Engineer: The target is a nucleotidyltransferase domain-containing protein: MATEKELVALKTRLSPQERRALQEFVAYLHKATLGAVERVALFGSKARGDSERDSDIDVLVILKEEDRQVRREILRRAARLSLEYDVLLSPRVIGRKRWEELQGFSLYQNVQREAVDLSAETIGI

The starting nanobody is: QVQLVESGGGLVQAGGSLRLSCAASGAISSLLVMTWFRQAPGKEREFVAAVLLSEPGTTYLPSVKGRFTISRDNAKNTVYLQMSSLKPEDTAVYYCGGGKTFRARRVENIDYWGQGTQVTVSS

Analyst: Every structure and binding outcome here comes from prediction rather than measurement.

Engineer: Does the binder swap P56Q damage the interface?

Analyst: Yes, predicted binding suffers greatly. P56, in CDR2, only grazes the target's R80, yet with glutamine the binder has no reliable placement. So faint a contact doesn't explain the loss. The starting design remains the running best.

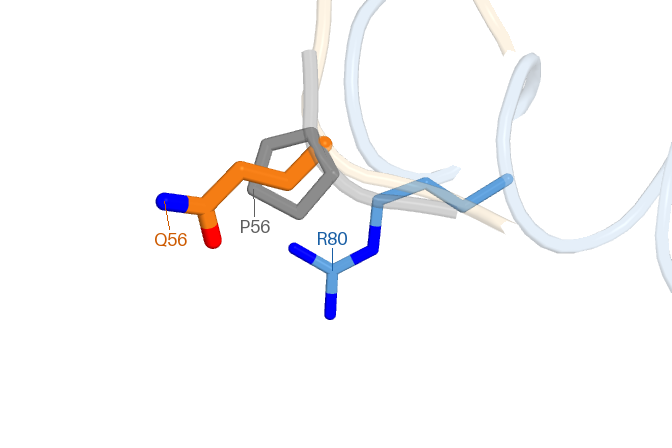
P56Q beside target R80, with the old side chain gray, the new one orange and target residues blue. Each close-up shows one of several predicted models, with close polar atoms joined by dashes; the discussion ignores those that don't recur across predictions.

Engineer: Should T101H with F102Y be considered a gain-of-binding variant?

Analyst: Yes, it gains predicted binding, and both CDR3 swaps carry forward. T101 has no lasting contact, whereas histidine rests against the target's L88. Tyrosine keeps phenylalanine's packing against target A79 and S82. Histidine's longer reach may help, but neither swap is tested alone.

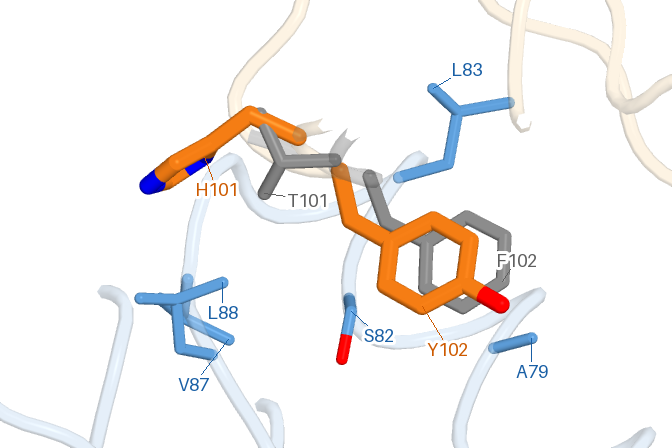
T101H and F102Y with target A79, S82, L83, V87 and L88.

Engineer: Does E55A retain, exceed or fall short of the running best's binding?

Analyst: It is predicted to exceed it, and is kept. In CDR2, glutamate lies against target R76 and A79, alanine against R76 alone. The binder's S54 gains a backbone hydrogen bond to R76 and its Y102 reaches target L88, though its R105 loses a hydrogen bond to the target's E84 backbone. A smaller side chain may let the loop settle better against this helix.

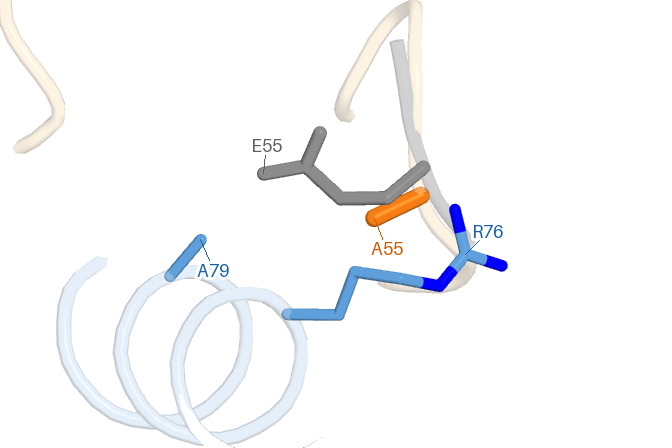
E55A with target R76 and A79.

Engineer: Do V51Y and T59L together harm the interface?

Analyst: Yes, binding likely suffers badly, so both are dropped. Beforehand, these CDR2 residues meet the target's L83, T59 snugly and V51 marginally. Afterward, no dependable complex emerges. Extra bulk may crowd the site, though either swap could be responsible.

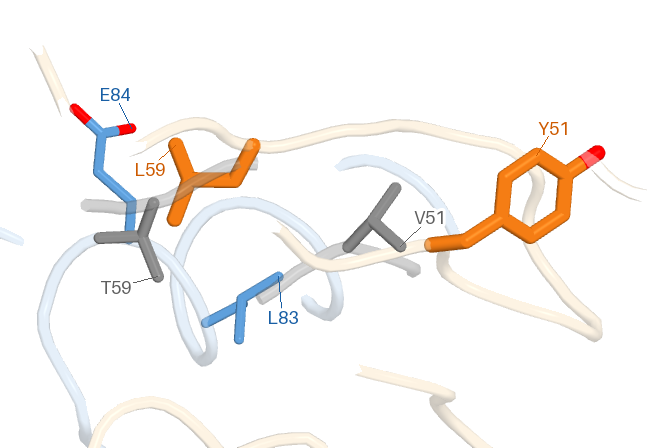
V51Y and T59L with target L83 and E84.

Engineer: Is R106Y a gain-of-binding swap?

Analyst: No, predicted binding is about neutral, and the running best stands. CDR3's R106 forms salt bridges with target D54 and D86. Tyrosine instead packs against D86 and hydrogen bonds to it. Binder R103 gains a salt bridge to D86, while binder Y102 leaves target L88. These changes may roughly cancel.

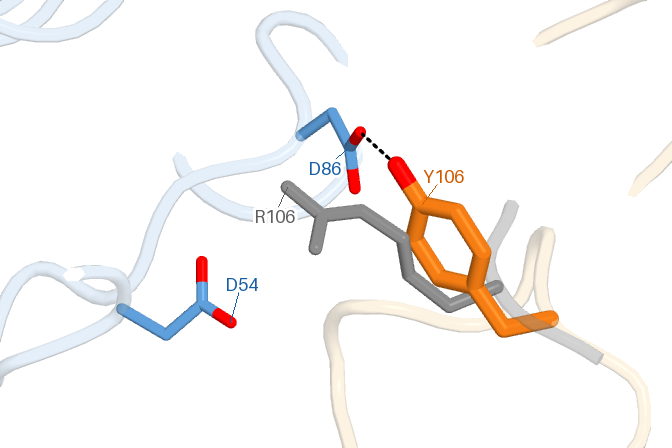
R106Y with target D54 and D86.

Engineer: How does the trial of S54V, T59A and R106K compare with the running best?

Analyst: It falls far short in the predictions and is discarded. The original residues supply, respectively, the backbone bond to target R76, packing against L83, and salt bridges to target D54 and D86. The variant cannot be placed confidently, and the swaps' effects can't be separated.

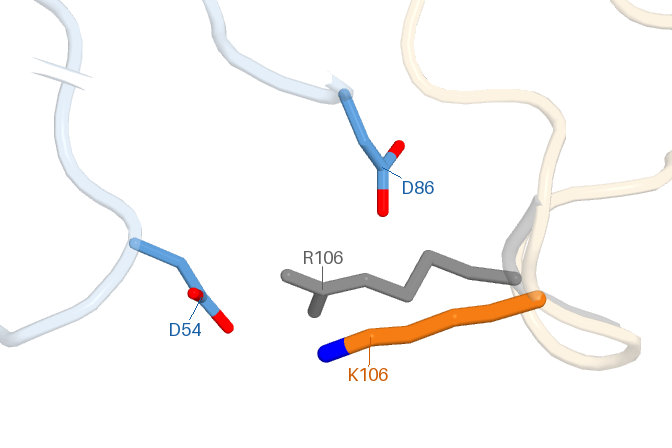
R106K with target D54 and D86.

Engineer: Can you tell me whether L52W damages the interface?

Analyst: Yes, expected binding drops sharply, so leucine stays. L52 in CDR2 nestles among A79, R80 and L83 on the target's helix, while tryptophan yields no trustworthy arrangement. Its large, rigid ring system probably cannot fit where leucine does.

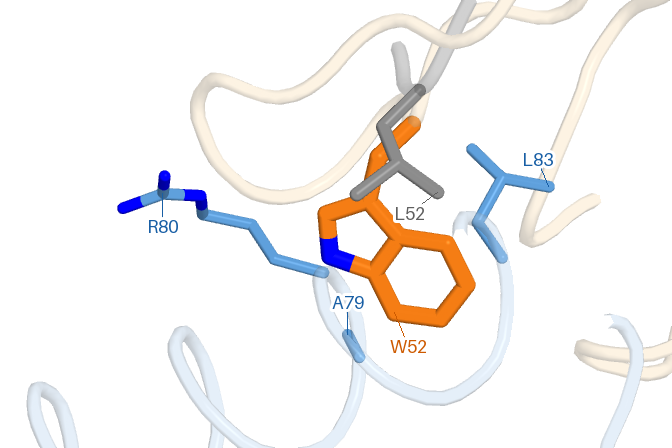
L52W with target A79, R80 and L83.

Engineer: Do S54D, A55E and H101T add up to a gain?

Analyst: No, they lose much predicted binding, and none is kept. The new aspartate lacks serine's backbone bond to target R76, although glutamate still lies against that arginine. Threonine only skims target L88, and binder Y102 loses it. Binder R105 regains its bond to the target's E84 backbone. Undoing earlier accepted swaps plausibly contributes, but S54D may too.

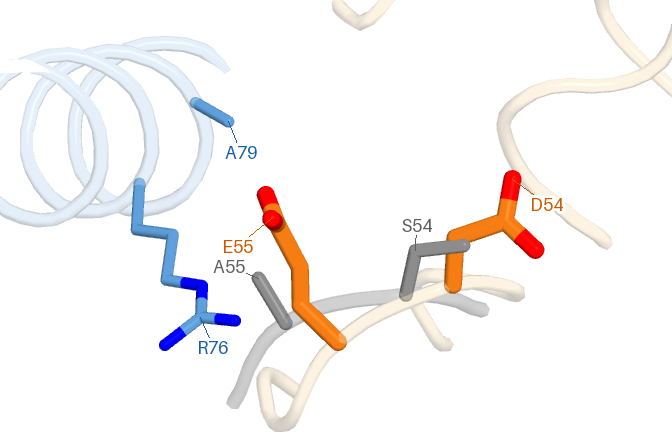
S54D and A55E with target R76 and A79.

Engineer: Does P56R with T59R match, beat or trail the running best?

Analyst: It is predicted to trail far behind, and is dropped. P56 brushes target R76 and R80, and T59 sits against target L83. With the arginines, no convincing complex forms. Added positive charge near an arginine-bearing helix may be unfavorable, as may losing threonine's fit.

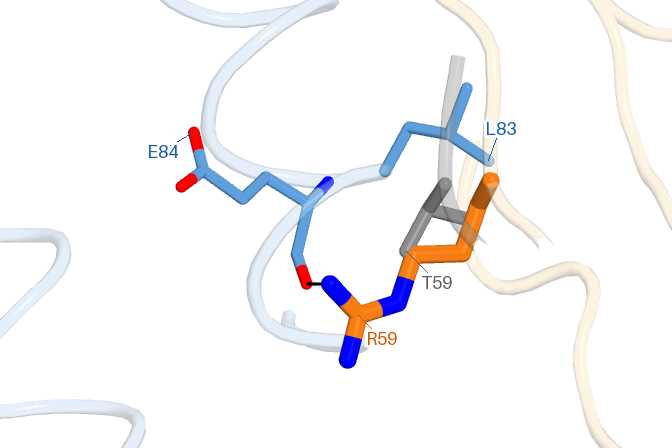
T59R with target L83 and E84.

Engineer: Do S54G and A55I hurt the interface?

Analyst: Yes, binding likely suffers heavily, so neither stays. Isoleucine still meets target R76, but glycine loses the backbone bond to it. Binder Y102 comes away from target S82 and L88, while binder R103 and R105 gain backbone-involving hydrogen bonds to target D54 and D86. Flexibility at 54 or bulk at 55 may shift how the binder sits.

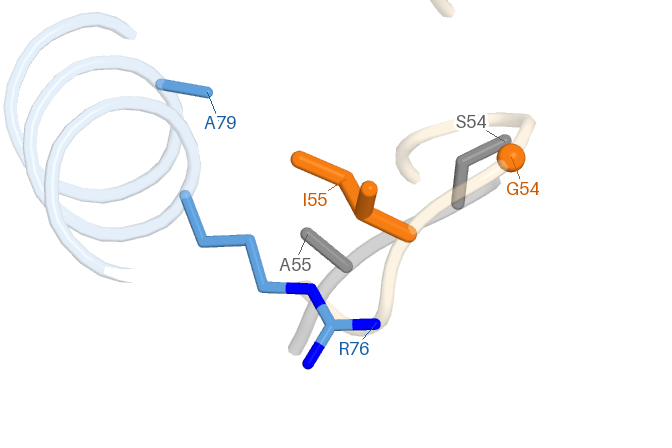
S54G and A55I with target R76 and A79.

Engineer: Should L52K with P56V count as a gain?

Analyst: No, the computed loss is large, and the running best stands. L52 packs against target A79, R80 and L83, with P56 at the fringe, and the variant finds no reliable position. Burying lysine's charge in leucine's place is probably costly, though P56V may share the blame.

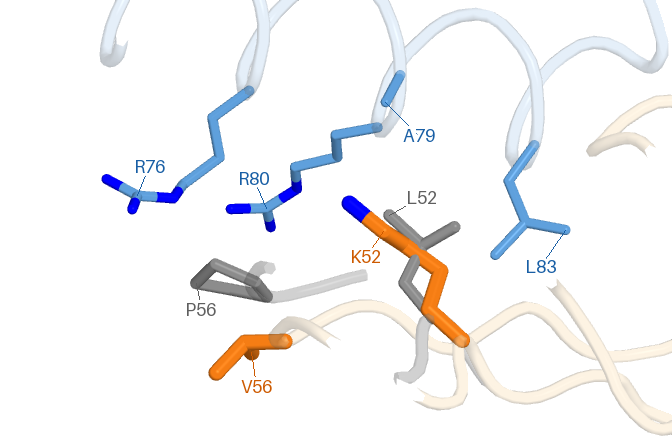
L52K and P56V with target R76, A79, R80 and L83.

Engineer: Where do V33F, A50L and R103Y leave binding relative to the running best?

Analyst: Far short of it, by prediction, so all are dropped. V33 in CDR1 and A50 in CDR2 lightly touch target L83. R103 in CDR3 forms salt bridges with target E18 and D54, packs along the target's D54, D86 and V87, and hydrogen bonds to D86's backbone. The variant has no clear placement, and no single swap can be blamed.

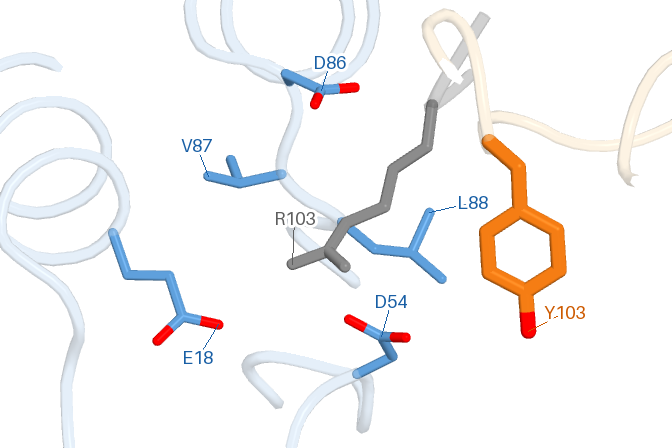
R103Y laid onto the earlier design's pose, with target E18, D54, D86, V87 and L88.

Engineer: Does R103N alone damage the interface?

Analyst: Yes, modelled binding suffers severely, so arginine stays. Its salt bridges, packing and backbone bond give way to an uncertain complex. Asparagine is short and neutral, and this acidic patch appears to need arginine's reach and positive charge.

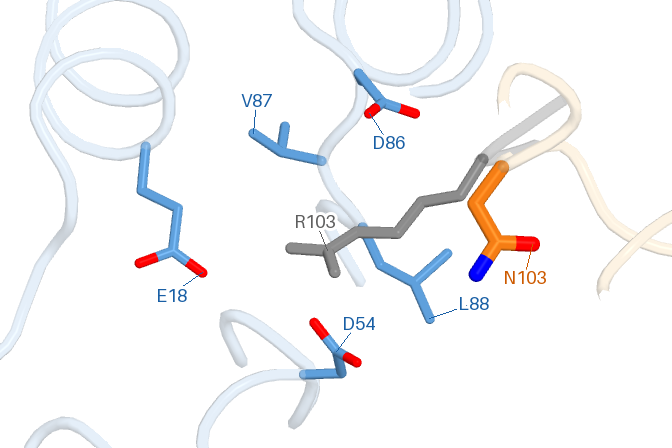
R103N laid onto the earlier design's pose, with target E18, D54, D86, V87 and L88.

Engineer: Is L52F with R103I a gain-of-binding variant?

Analyst: No, it loses a great deal of predicted binding and is set aside. No credible bound arrangement remains. Phenylalanine adds bulk where leucine meets the target's helix, and isoleucine cannot make arginine's salt bridges. Earlier single swaps at these positions suggest either could hurt.

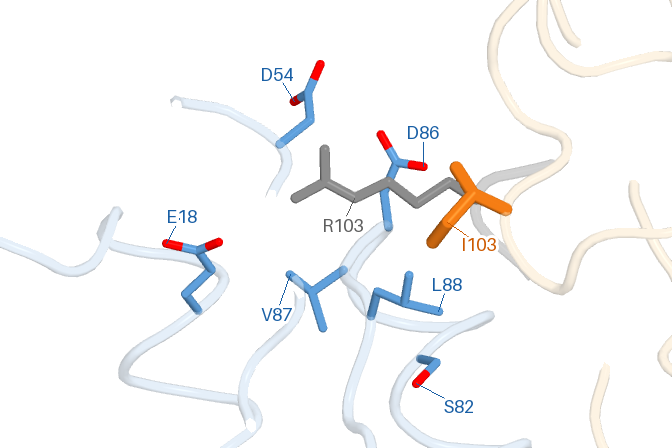
R103I laid onto the earlier design's pose, with target E18, D54, S82, D86, V87 and L88.

Engineer: Does R105S with R106N retain, exceed or fall short of the running best's binding?

Analyst: It is predicted to fall short, and isn't kept. Serine replaces R105's packing against target D86 with a hydrogen bond. Asparagine gives up R106's salt bridges to target D54 and D86 without a stable replacement, and binder Y102 leaves target L88. Weaker engagement of the acidic loops may explain the decline.

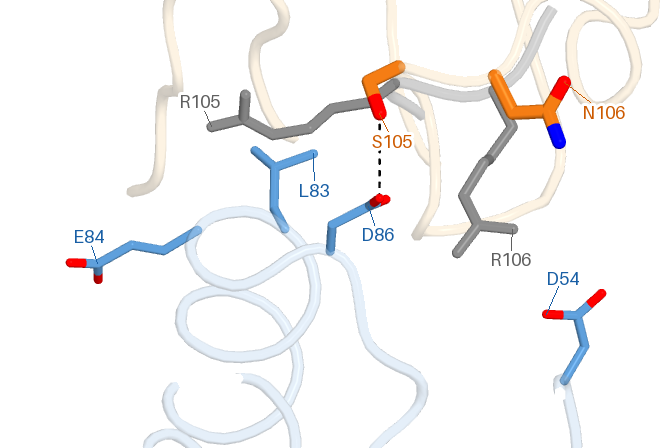
R105S and R106N with target D54, L83, E84 and D86.

Engineer: Do S54H, P56Q and R106Y together damage the interface?

Analyst: No, they likely benefit binding, and this becomes the running best. Histidine preserves the backbone bond to target R76, and glutamine only grazes target R80. Tyrosine again trades salt bridges for packing and a hydrogen bond at target D86, as binder R103 gains its D86 bridge and binder Y102 leaves target L88.

The contacts don't explain the gain. R106Y alone is predicted to be neutral, and P56Q very harmful in the starting design, so a swap's effect appears to depend on the surrounding sequence.

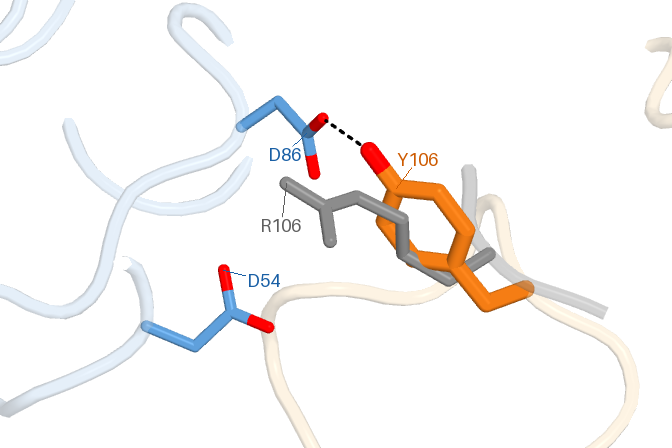
R106Y with target D54 and D86.

Engineer: Should V51F, L52W and Y106H be considered a gain?

Analyst: No, predicted binding falls steeply, and none carries forward. V51 and L52 face target L83, and Y106 bonds to target D86, but the variant cannot be placed reliably. L52W is a likely contributor given its effect alone, though the others may matter.

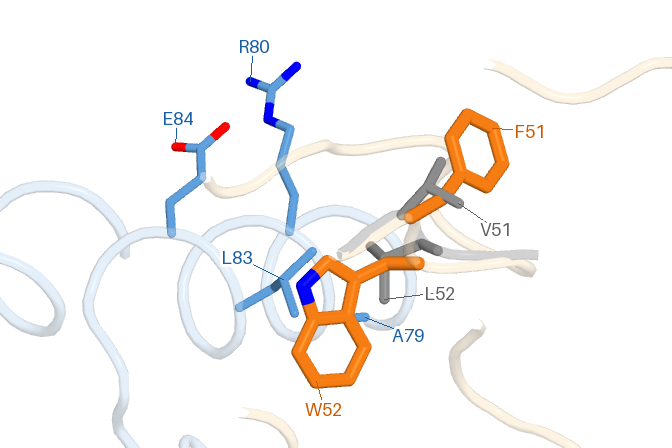
V51F and L52W laid onto the earlier design's pose, with target A79, R80, L83 and E84.

Engineer: Which design is best overall?

Analyst: The one carrying S54H, E55A, P56Q, T101H, F102Y and R106Y. It is predicted to bind far better than the start, with a confidently modelled interface: QVQLVESGGGLVQAGGSLRLSCAASGAISSLLVMTWFRQAPGKEREFVAAVLLHAQGTTYLPSVKGRFTISRDNAKNTVYLQMSSLKPEDTAVYYCGGGKHYRARYVENIDYWGQGTQVTVSS

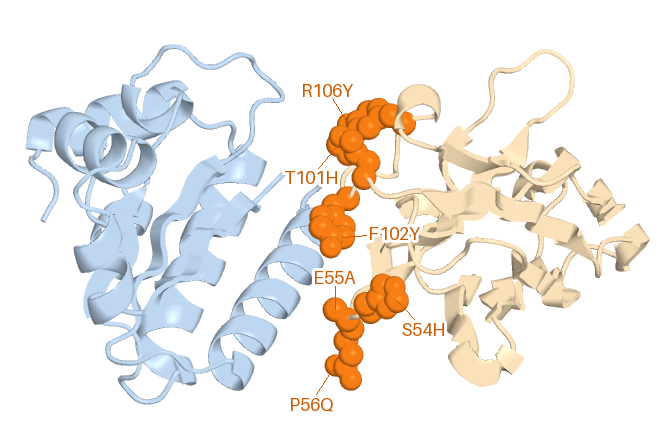
The final complex, with the target pale blue, the binder pale orange and side chains that differ from the start as orange spheres.

Engineer: What does this target want from a binder?

Analyst: Along the target's helix, the predictions favor close-fitting CDR2 residues: a medium-sized hydrophobic leucine at 52 against target A79, R80 and L83, a compact threonine at 59 against L83, and a small alanine at 55 against target R76. At binder position 54, serine and histidine both support the backbone bond to R76.

In CDR3, they favor rings at 101 and 102, with histidine against target L88 and tyrosine against target A79 and S82. The long, positive R103 bridges target D54 and D86, supported by R105 and by either arginine or tyrosine at 106.

They disfavor tryptophan at 52 and replacing R103. Other swaps at 52, replacements of T59, aromatic residues at 51 and shorter side chains at 105 and 106 also look best avoided, though that evidence comes only from combined swaps.